The binder covered a largely hydrophobic surface on a response regulator transcription factor from Pseudomonadota: one face of a helix rich in leucine, alanine and phenylalanine, along with a neighbouring helix and nearby loops. The structures were all computed rather than measured, as was every verdict on whether a swap strengthened, weakened or preserved binding.

Target sequence: MIAASPGSSQQILLVSPVRLLRDGLAVMLQQRPRIQRVQTAESADAAIAALEQFMPTLILLDVATEDGLLTARRLAEAAEGLRILGFAARAYDHDVLAYASAGIAGFVPREASSQELFDAIDRVVNDELLCSPRIAATLFRQLATLSGRSKPTNGPGPLTDREREIARFIDDGLSNKEIALQLSIEVSTVKNHVHNILEKLRVTRRGKISARVRALHTV

Starting minibinder: HLNFKGMSPLSILLFLYLSVEDGEISLAEAFLELFRLVRNNAPDELFRKLIEEAEKEFEDYLKKNGGLSDEEVAEAALDAFDDALEKYYDSQ

Folding the sequences together gives this model.
Amino acid sequence: MIAASPGSSQQILLVSPVRLLRDGLAVMLQQRPRIQRVQTAESADAAIAALEQFMPTLILLDVATEDGLLTARRLAEAAEGLRILGFAARAYDHDVLAYASAGIAGFVPREASSQELFDAIDRVVNDELLCSPRIAATLFRQLATLSGRSKPTNGPGPLTDREREIARFIDDGLSNKEIALQLSIEVSTVKNHVHNILEKLRVTRRGKISARVRALHTV
Amino acid sequence: HLNFKGMSPLSILLFLYLSVEDGEISLAEAFLELFRLVRNNAPDELFRKLIEEAEKEFEDYLKKNGGLSDEEVAEAALDAFDDALEKYYDSQ
Repeated sequence: MIAASPGSSQQILLVSPVRLLRDGLAVMLQQRPRIQRVQTAESADAAIAALEQFMPTLILLDVATEDGLLTARRLAEAAEGLRILGFAARAYDHDVLAYASAGIAGFVPREASSQELFDAIDRVVNDELLCSPRIAATLFRQLATLSGRSKPTNGPGPLTDREREIARFIDDGLSNKEIALQLSIEVSTVKNHVHNILEKLRVTRRGKISARVRALHTV
Repeated sequence: HLNFKGMSPLSILLFLYLSVEDGEISLAEAFLELFRLVRNNAPDELFRKLIEEAEKEFEDYLKKNGGLSDEEVAEAALDAFDDALEKYYDSQ
């Protein structure tokens, strides 16, 4: 009955060691029209045992615990093809690649609203992912680690060669449009460079760029 | 242009990451695919459009600036994405 999509009703296995969170979230989930059943488990062992008696359409897993990643791996091994959605993750602090390799189909950051959680559930059960702004930011940051860019500068780094070139044109009084013409690049690219120059020079306005650059060169 | 039919978005991310590590694709190509992944999975039309604009900005930047290091590629991608994110939050 795949064409009829009879699987729109959700059967959830909610896994969390935190009783208040587990019980409260279960009540919220049971109130949703598309959620037919919610069972809970306090641990990986309990969740695996529940899978012998109950075939959920989705496992909703608390990943805020120290054991969250290990639990995800165990559940993915125990229930091949079953979707696991992690919740309560601090997306900026977690290794999304580790969760991906464990077989987690998506996650919802700790800061997410209950509506974001419900939207994520709807997306994952339809083989989609909700790339909320927070999730998207995490994906971009994770991929960027391949460059070594994740290392902090202790403040903005020095101006790049292109940024110095643009700063000189600003010092000469050129507008962004005039700079774009001089460099044969888009005005939007110039604006991005100016934004970065402002941050790197720690000034709030374009008109202060010239004075700041001259001060740095004089010293 | 890669084909990810049947892959979940997190599996796509893992594939892109490993492919760059293995030298199968460039970091620039991986970021272009990541923009597409995020655009195709956006929560609403506004975010989708802003990501699409960032994707084009990044692509145009790559075309106009040859010889970029991986650090410069990542910085450009993050800058384009951060601009889209800022616009999105300002509209909320």

At the start, binder helix 1 laid Leu10, Leu13, Leu14 and Tyr17 over the target's Leu97 to Phe107 region. Helices 2 and 4 covered target Pro133 to Ser147, and binder Asn41 hydrogen bonded to the backbone of target Leu129 and Cys131. Each candidate was compared with the working design, meaning the best so far. Swapped residues always belong to the binder.

The first candidate changed glutamate 75 to aspartate in helix 4, and predicted binding held level with the starting design. The glutamate had no stable partner, and the shorter acid only grazed target Arg149 and Lys208, apparently too loosely to help.

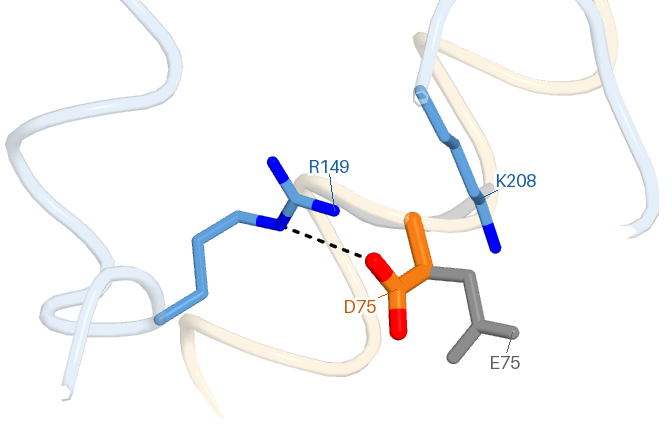
Glutamate 75 to aspartate near target Arg149 and Lys208, with the old side chain gray, the new one orange and target residues blue. The close-ups each come from a single predicted structure, whose polar contacts are dashed; the discussion ignores those that don't recur across predictions.

With aspartate 82 changed to asparagine, also in helix 4, recognition of the target was expected to continue unaltered. Neither side chain kept a contact with the target, so removing the charge presumably cost little.

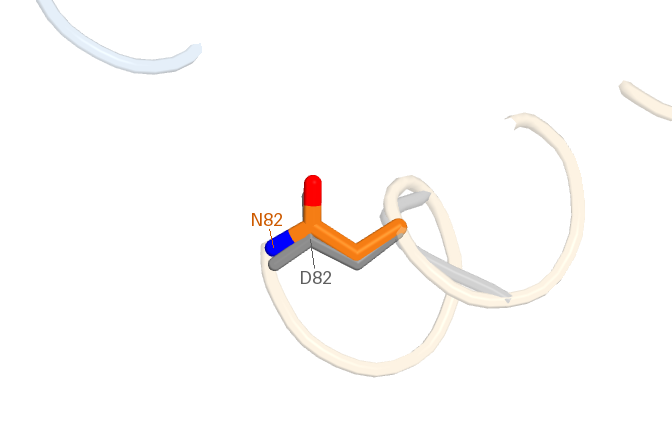
Aspartate 82 to asparagine, with no target residue near enough to show.

The form with leucine 13 changed to phenylalanine, in helix 1, performed better in the prediction. Leucine had touched only target Leu97, whereas the ring also reached Val96, Leu139 and Gln142. Binder Tyr17 gained target Gln142 and Leu143, though a few contacts elsewhere lapsed. The larger hydrophobic side chain probably filled the space between the target helices more completely. This became the working design.

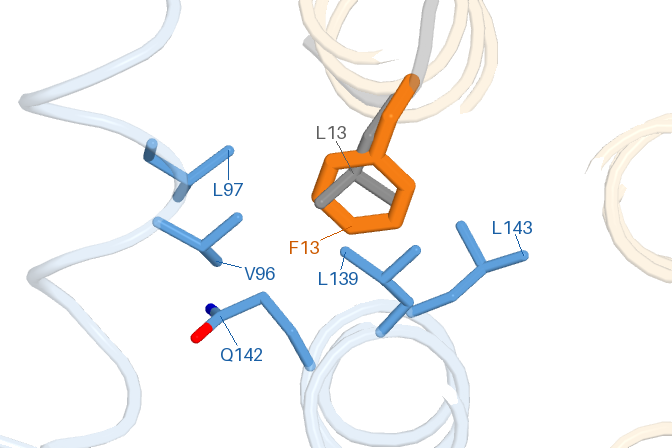
Leucine 13 to phenylalanine among target Val96, Leu97, Leu139, Gln142 and Leu143.

Modelling glutamate 24 to lysine suggested unchanged binding. This loop position stayed clear of the target with either charge, and the Phe13 design remained in place.

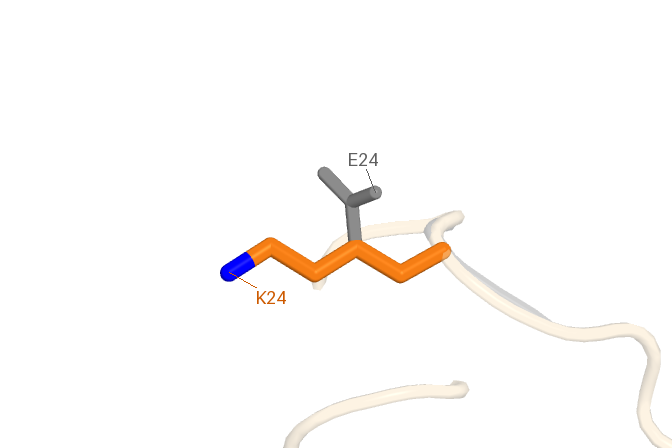
Glutamate 24 to lysine, with no target residue in drawing range.

Next came aspartate 22 to tryptophan in helix 1, and computed binding persisted unchanged. The aspartate had been unengaged, while the indole settled against target Pro158 and Leu201. That extra contact, outside the main patch, brought no evident benefit and was not kept.

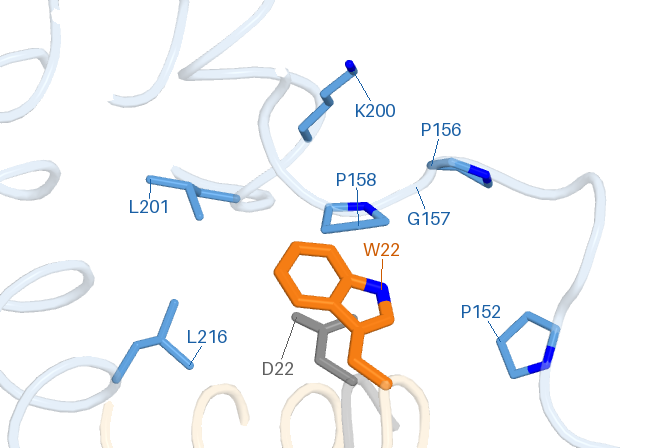
Aspartate 22 to tryptophan, with surrounding target residues including Pro158, Lys200 and Leu201.

When phenylalanine 35 went to methionine and leucine 37 to valine, both in helix 2, predicted recognition stayed about the same. Methionine took over the contact with target Phe140, plausible for a flexible hydrophobic chain, while valine lost leucine's faint touch on Leu139. The binder shifted on the target, and its Asn41 lost hydrogen bonds to target Arg123 and Leu129. Neither swap was retained.

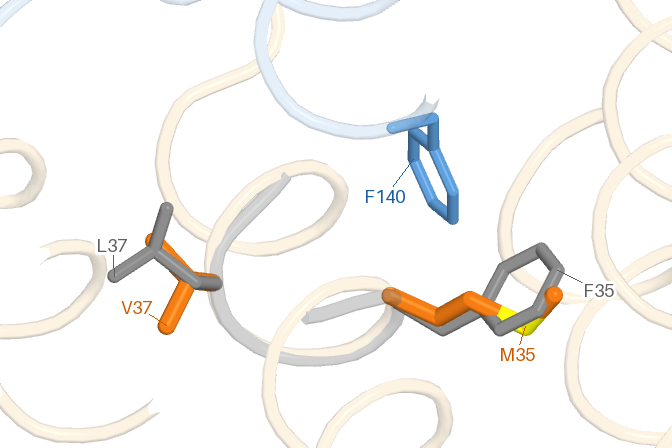
Phenylalanine 35 to methionine and leucine 37 to valine, shown with target Phe140.

The candidate carrying leucine 34 to isoleucine, in helix 2, was modelled on a par with the working design. Leucine had lain against target Leu139, Phe140 and Leu143, whereas isoleucine, which branches nearer the backbone, kept only Phe140. The contacts do not explain why that loss was tolerated.

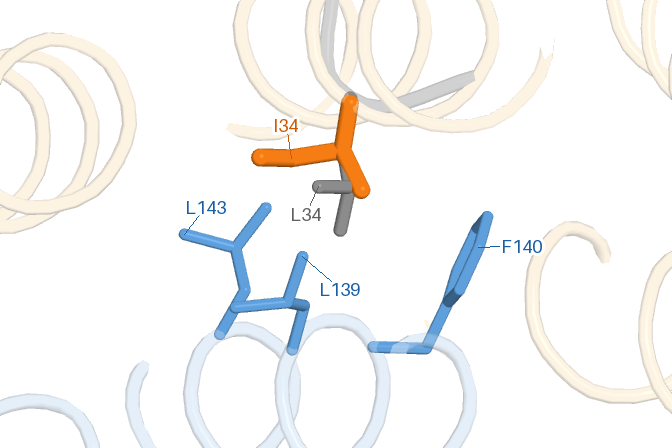
Leucine 34 to isoleucine beside target Leu139, Phe140 and Leu143.

Evaluating leucine 2 to alanine together with leucine 27 to alanine suggested no real change in binding. Position 2, in a loop, was free of the target either way. In helix 2, Leu27 had rested on target Leu143 and Ser147, and alanine merely brushed Ser147. That bulk seemed dispensable, but the working design stayed as it was.

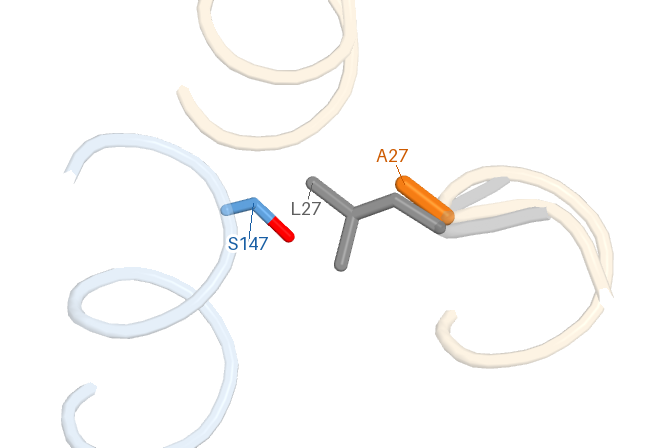
Leucine 27 to alanine next to target Ser147.

For serine 8 to arginine with phenylalanine 13 to tyrosine, predicted binding improved greatly. The serine, in the loop before helix 1, had had no partner. Arginine reached across to form a salt bridge with target Asp127 and a hydrogen bond to the Gly81 backbone, despite the nearby positive charge of Arg83. Tyrosine kept target Leu97 and Leu139, gave up Val96 and Gln142, and hydrogen bonded to the backbone at Leu139 and Leu143. Both swaps added polar contacts, so this candidate alone could not divide the credit. Both entered the working design.

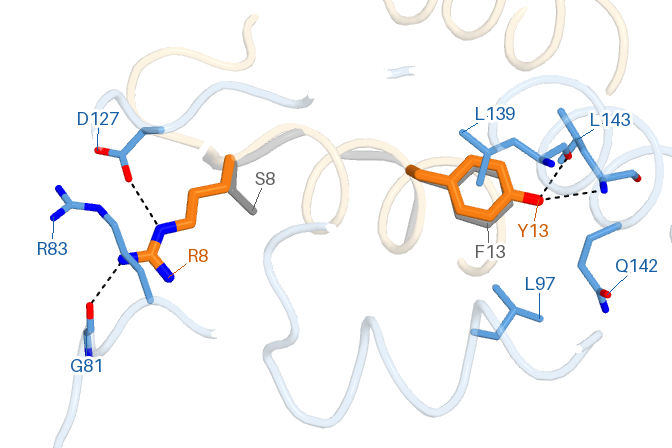
Serine 8 to arginine and phenylalanine 13 to tyrosine, with target Gly81, Arg83, Leu97, Asp127, Leu139, Gln142 and Leu143.

With aspartate 82 changed to asparagine and aspartate 83 to glutamate, recognition was expected to remain as it was. In the new working design, Asp82 formed a salt bridge with target Arg141, which neutral asparagine lost. Position 83 made no contact with either acid. The bridge seemed to contribute little, as is common for exposed charge pairs.

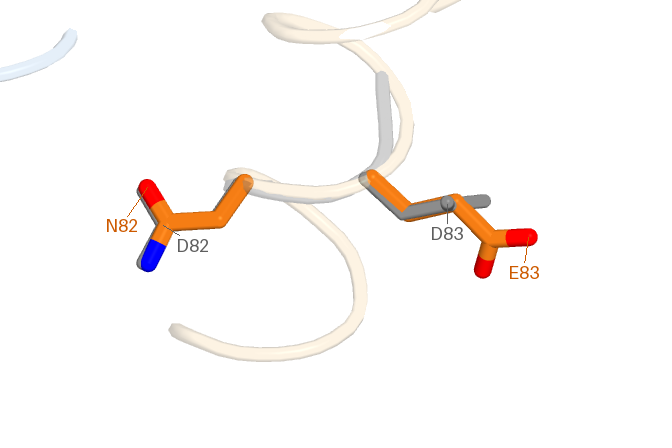
Aspartate 82 to asparagine and aspartate 83 to glutamate, with no target residue close by to display.

The form combining tyrosine 13 to phenylalanine and phenylalanine 81 to histidine matched the working design in the calculation. Phe13 lacked the backbone hydrogen bonds but lay against target Leu139 and Gln142. In helix 4, histidine kept target Ala137 and Phe140 while losing Ala136. Retaining a flat ring at each position may have been enough.

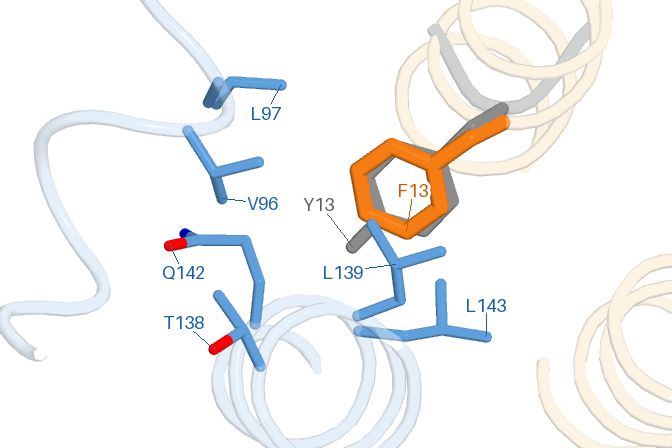
Tyrosine 13 to phenylalanine amid target Val96, Leu97, Thr138, Leu139, Gln142 and Leu143.

Modelling tyrosine 13 to isoleucine with aspartate 82 to threonine pointed to poorer binding. Isoleucine touched only target Leu139, losing Leu97 and the hydrogen bonds, and threonine dropped the bridge to Arg141. Since losing that bridge had been tolerated earlier, the missing ring was the likelier cause, although neither swap was tested alone. The pair was discarded.

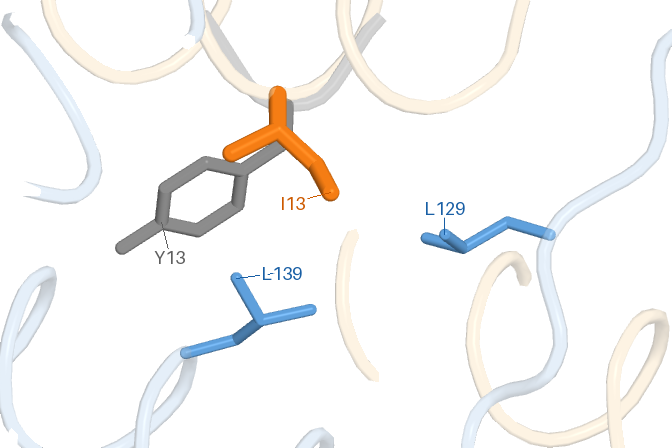
Tyrosine 13 to isoleucine with target Leu129 and Leu139.

After tyrosine 89 to aspartate, at the end of helix 4, computed binding held steady. The ring had leaned on target Pro133, and aspartate found no partner. Binder Phe47, Leu85 and Tyr88 also covered that proline, perhaps making Tyr89 redundant.

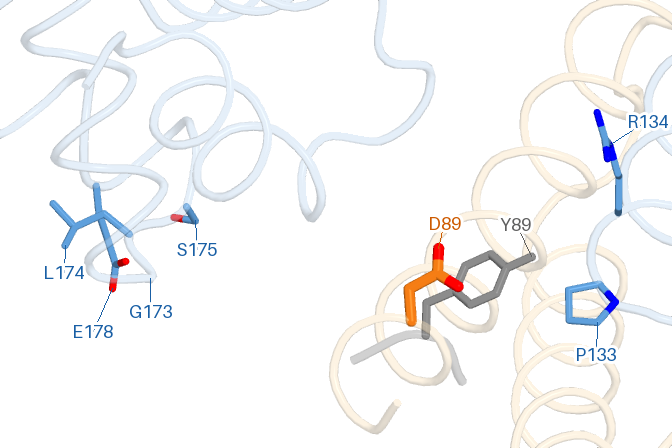
Tyrosine 89 to aspartate, with nearby target residues including Pro133 and Arg134.

Once leucine 10 became glutamine and glutamate 21 became aspartate, both in helix 1, predicted recognition deteriorated sharply. Leucine had nestled against target Ala105, Phe107 and Leu129, whereas glutamine touched only Ala100. Asp21 kept the contact with target Leu146 and added a salt bridge to Arg202. Binder Arg8, Leu14 and Asn41 each lost some contact too. A polar amide in leucine's hydrophobic seat was the most plausible cause, though the pairing left that unproven. Neither swap was kept.

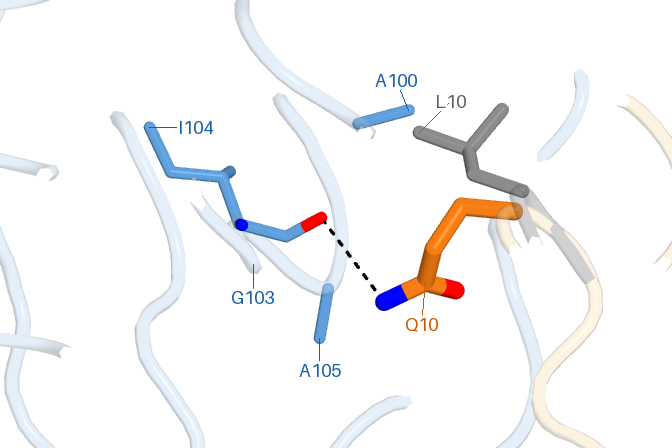
Leucine 10 to glutamine near target Ala100, Gly103, Ile104 and Ala105.

The leucine 34 to valine form performed like the working design in the model. Valine held on to target Phe140 and Leu143 but no longer reached Leu139. As with isoleucine, another aliphatic side chain appeared to suffice.

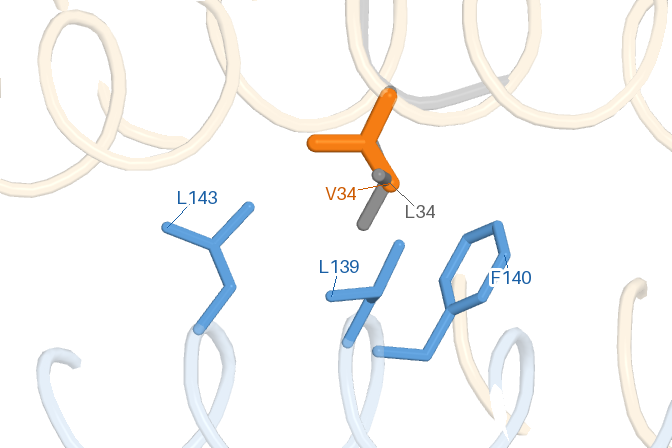
Leucine 34 to valine facing target Leu139, Phe140 and Leu143.

The calculation for aspartate 70 to glutamate with glutamate 75 to asparagine, both in helix 4, suggested unchanged binding. The longer acid at 70 still touched target Ser147, and position 75 remained unengaged, so little had changed at the interface.

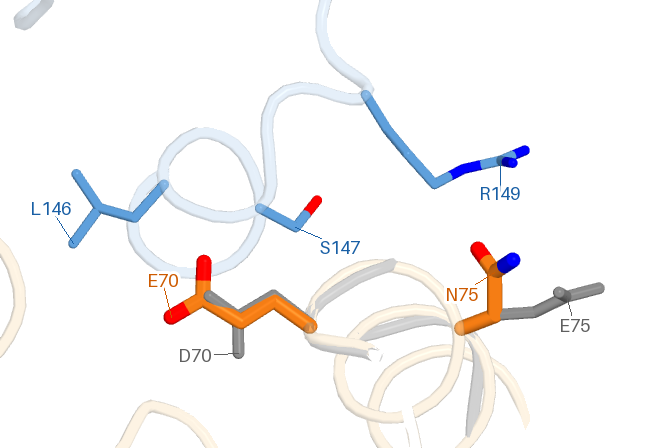
Aspartate 70 to glutamate and glutamate 75 to asparagine, with target Leu146, Ser147 and Arg149.

For tyrosine 13 to phenylalanine on its own, predicted binding stayed about level. The ring sat against target Val96, Leu139 and Gln142, without the Leu97 contact or the backbone hydrogen bonds. This candidate was effectively the earlier Phe13 design plus Arg8, which implied that the arginine had supplied most of the large gain. The working design kept Tyr13.

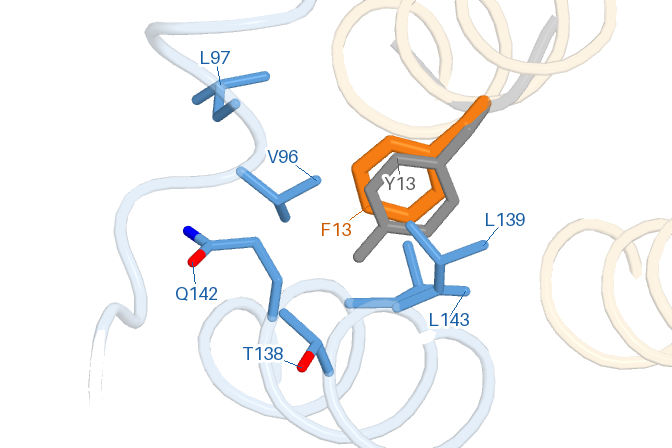
Tyrosine 13 to phenylalanine, surrounded by target Val96, Leu97, Thr138, Leu139, Gln142 and Leu143.

With glutamine 92 changed to serine, recognition was expected to go on unaltered. Neither side chain at the binder's C-terminus engaged the target, and the swap was left out.

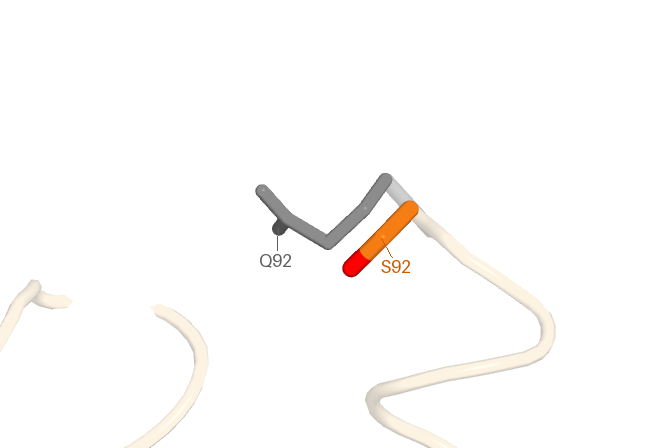
Glutamine 92 to serine, with no target residue near enough to appear.

The best design overall differed from the start by serine 8 to arginine and leucine 13 to tyrosine. Its interface was modelled with confidence, and it was predicted to bind far better than the starting design.

Final minibinder: HLNFKGMRPLSIYLFLYLSVEDGEISLAEAFLELFRLVRNNAPDELFRKLIEEAEKEFEDYLKKNGGLSDEEVAEAALDAFDDALEKYYDSQ

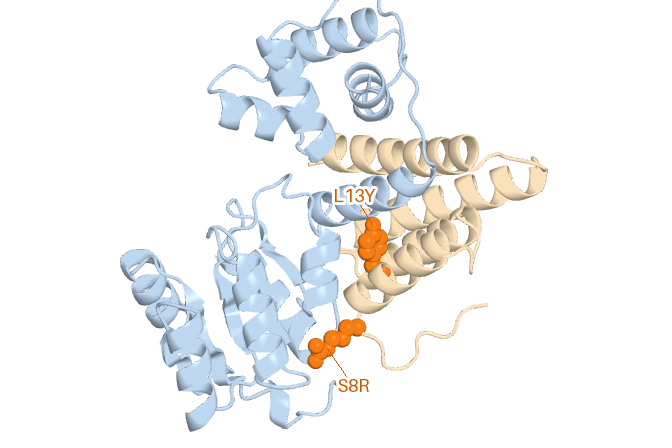
The final complex, with the target pale blue, the binder pale orange and the side chains that differ from the start as orange spheres.

For this target, the predictions favored a binder anchored around helix 1. That meant arginine at 8 to reach target Asp127 and the Gly81 backbone, hydrophobic leucine at 10 against Ala105, Phe107 and Leu129, and an aromatic ring at 13 beside Leu139, with phenylalanine and tyrosine about equal. Binder Tyr17, Phe31 and Leu78 covered the Phe140 to Leu146 stretch, and Asn41 bonded to the target backbone, but none of these was varied. Positions 34 and 35 accepted other hydrophobic side chains and 81 accepted histidine, while swaps at peripheral positions such as 22, 24, 75 and 92 offered no predicted gain. The things to avoid, each inferred from a paired swap, were a polar side chain at 10 and a smaller aliphatic one in place of the ring at 13.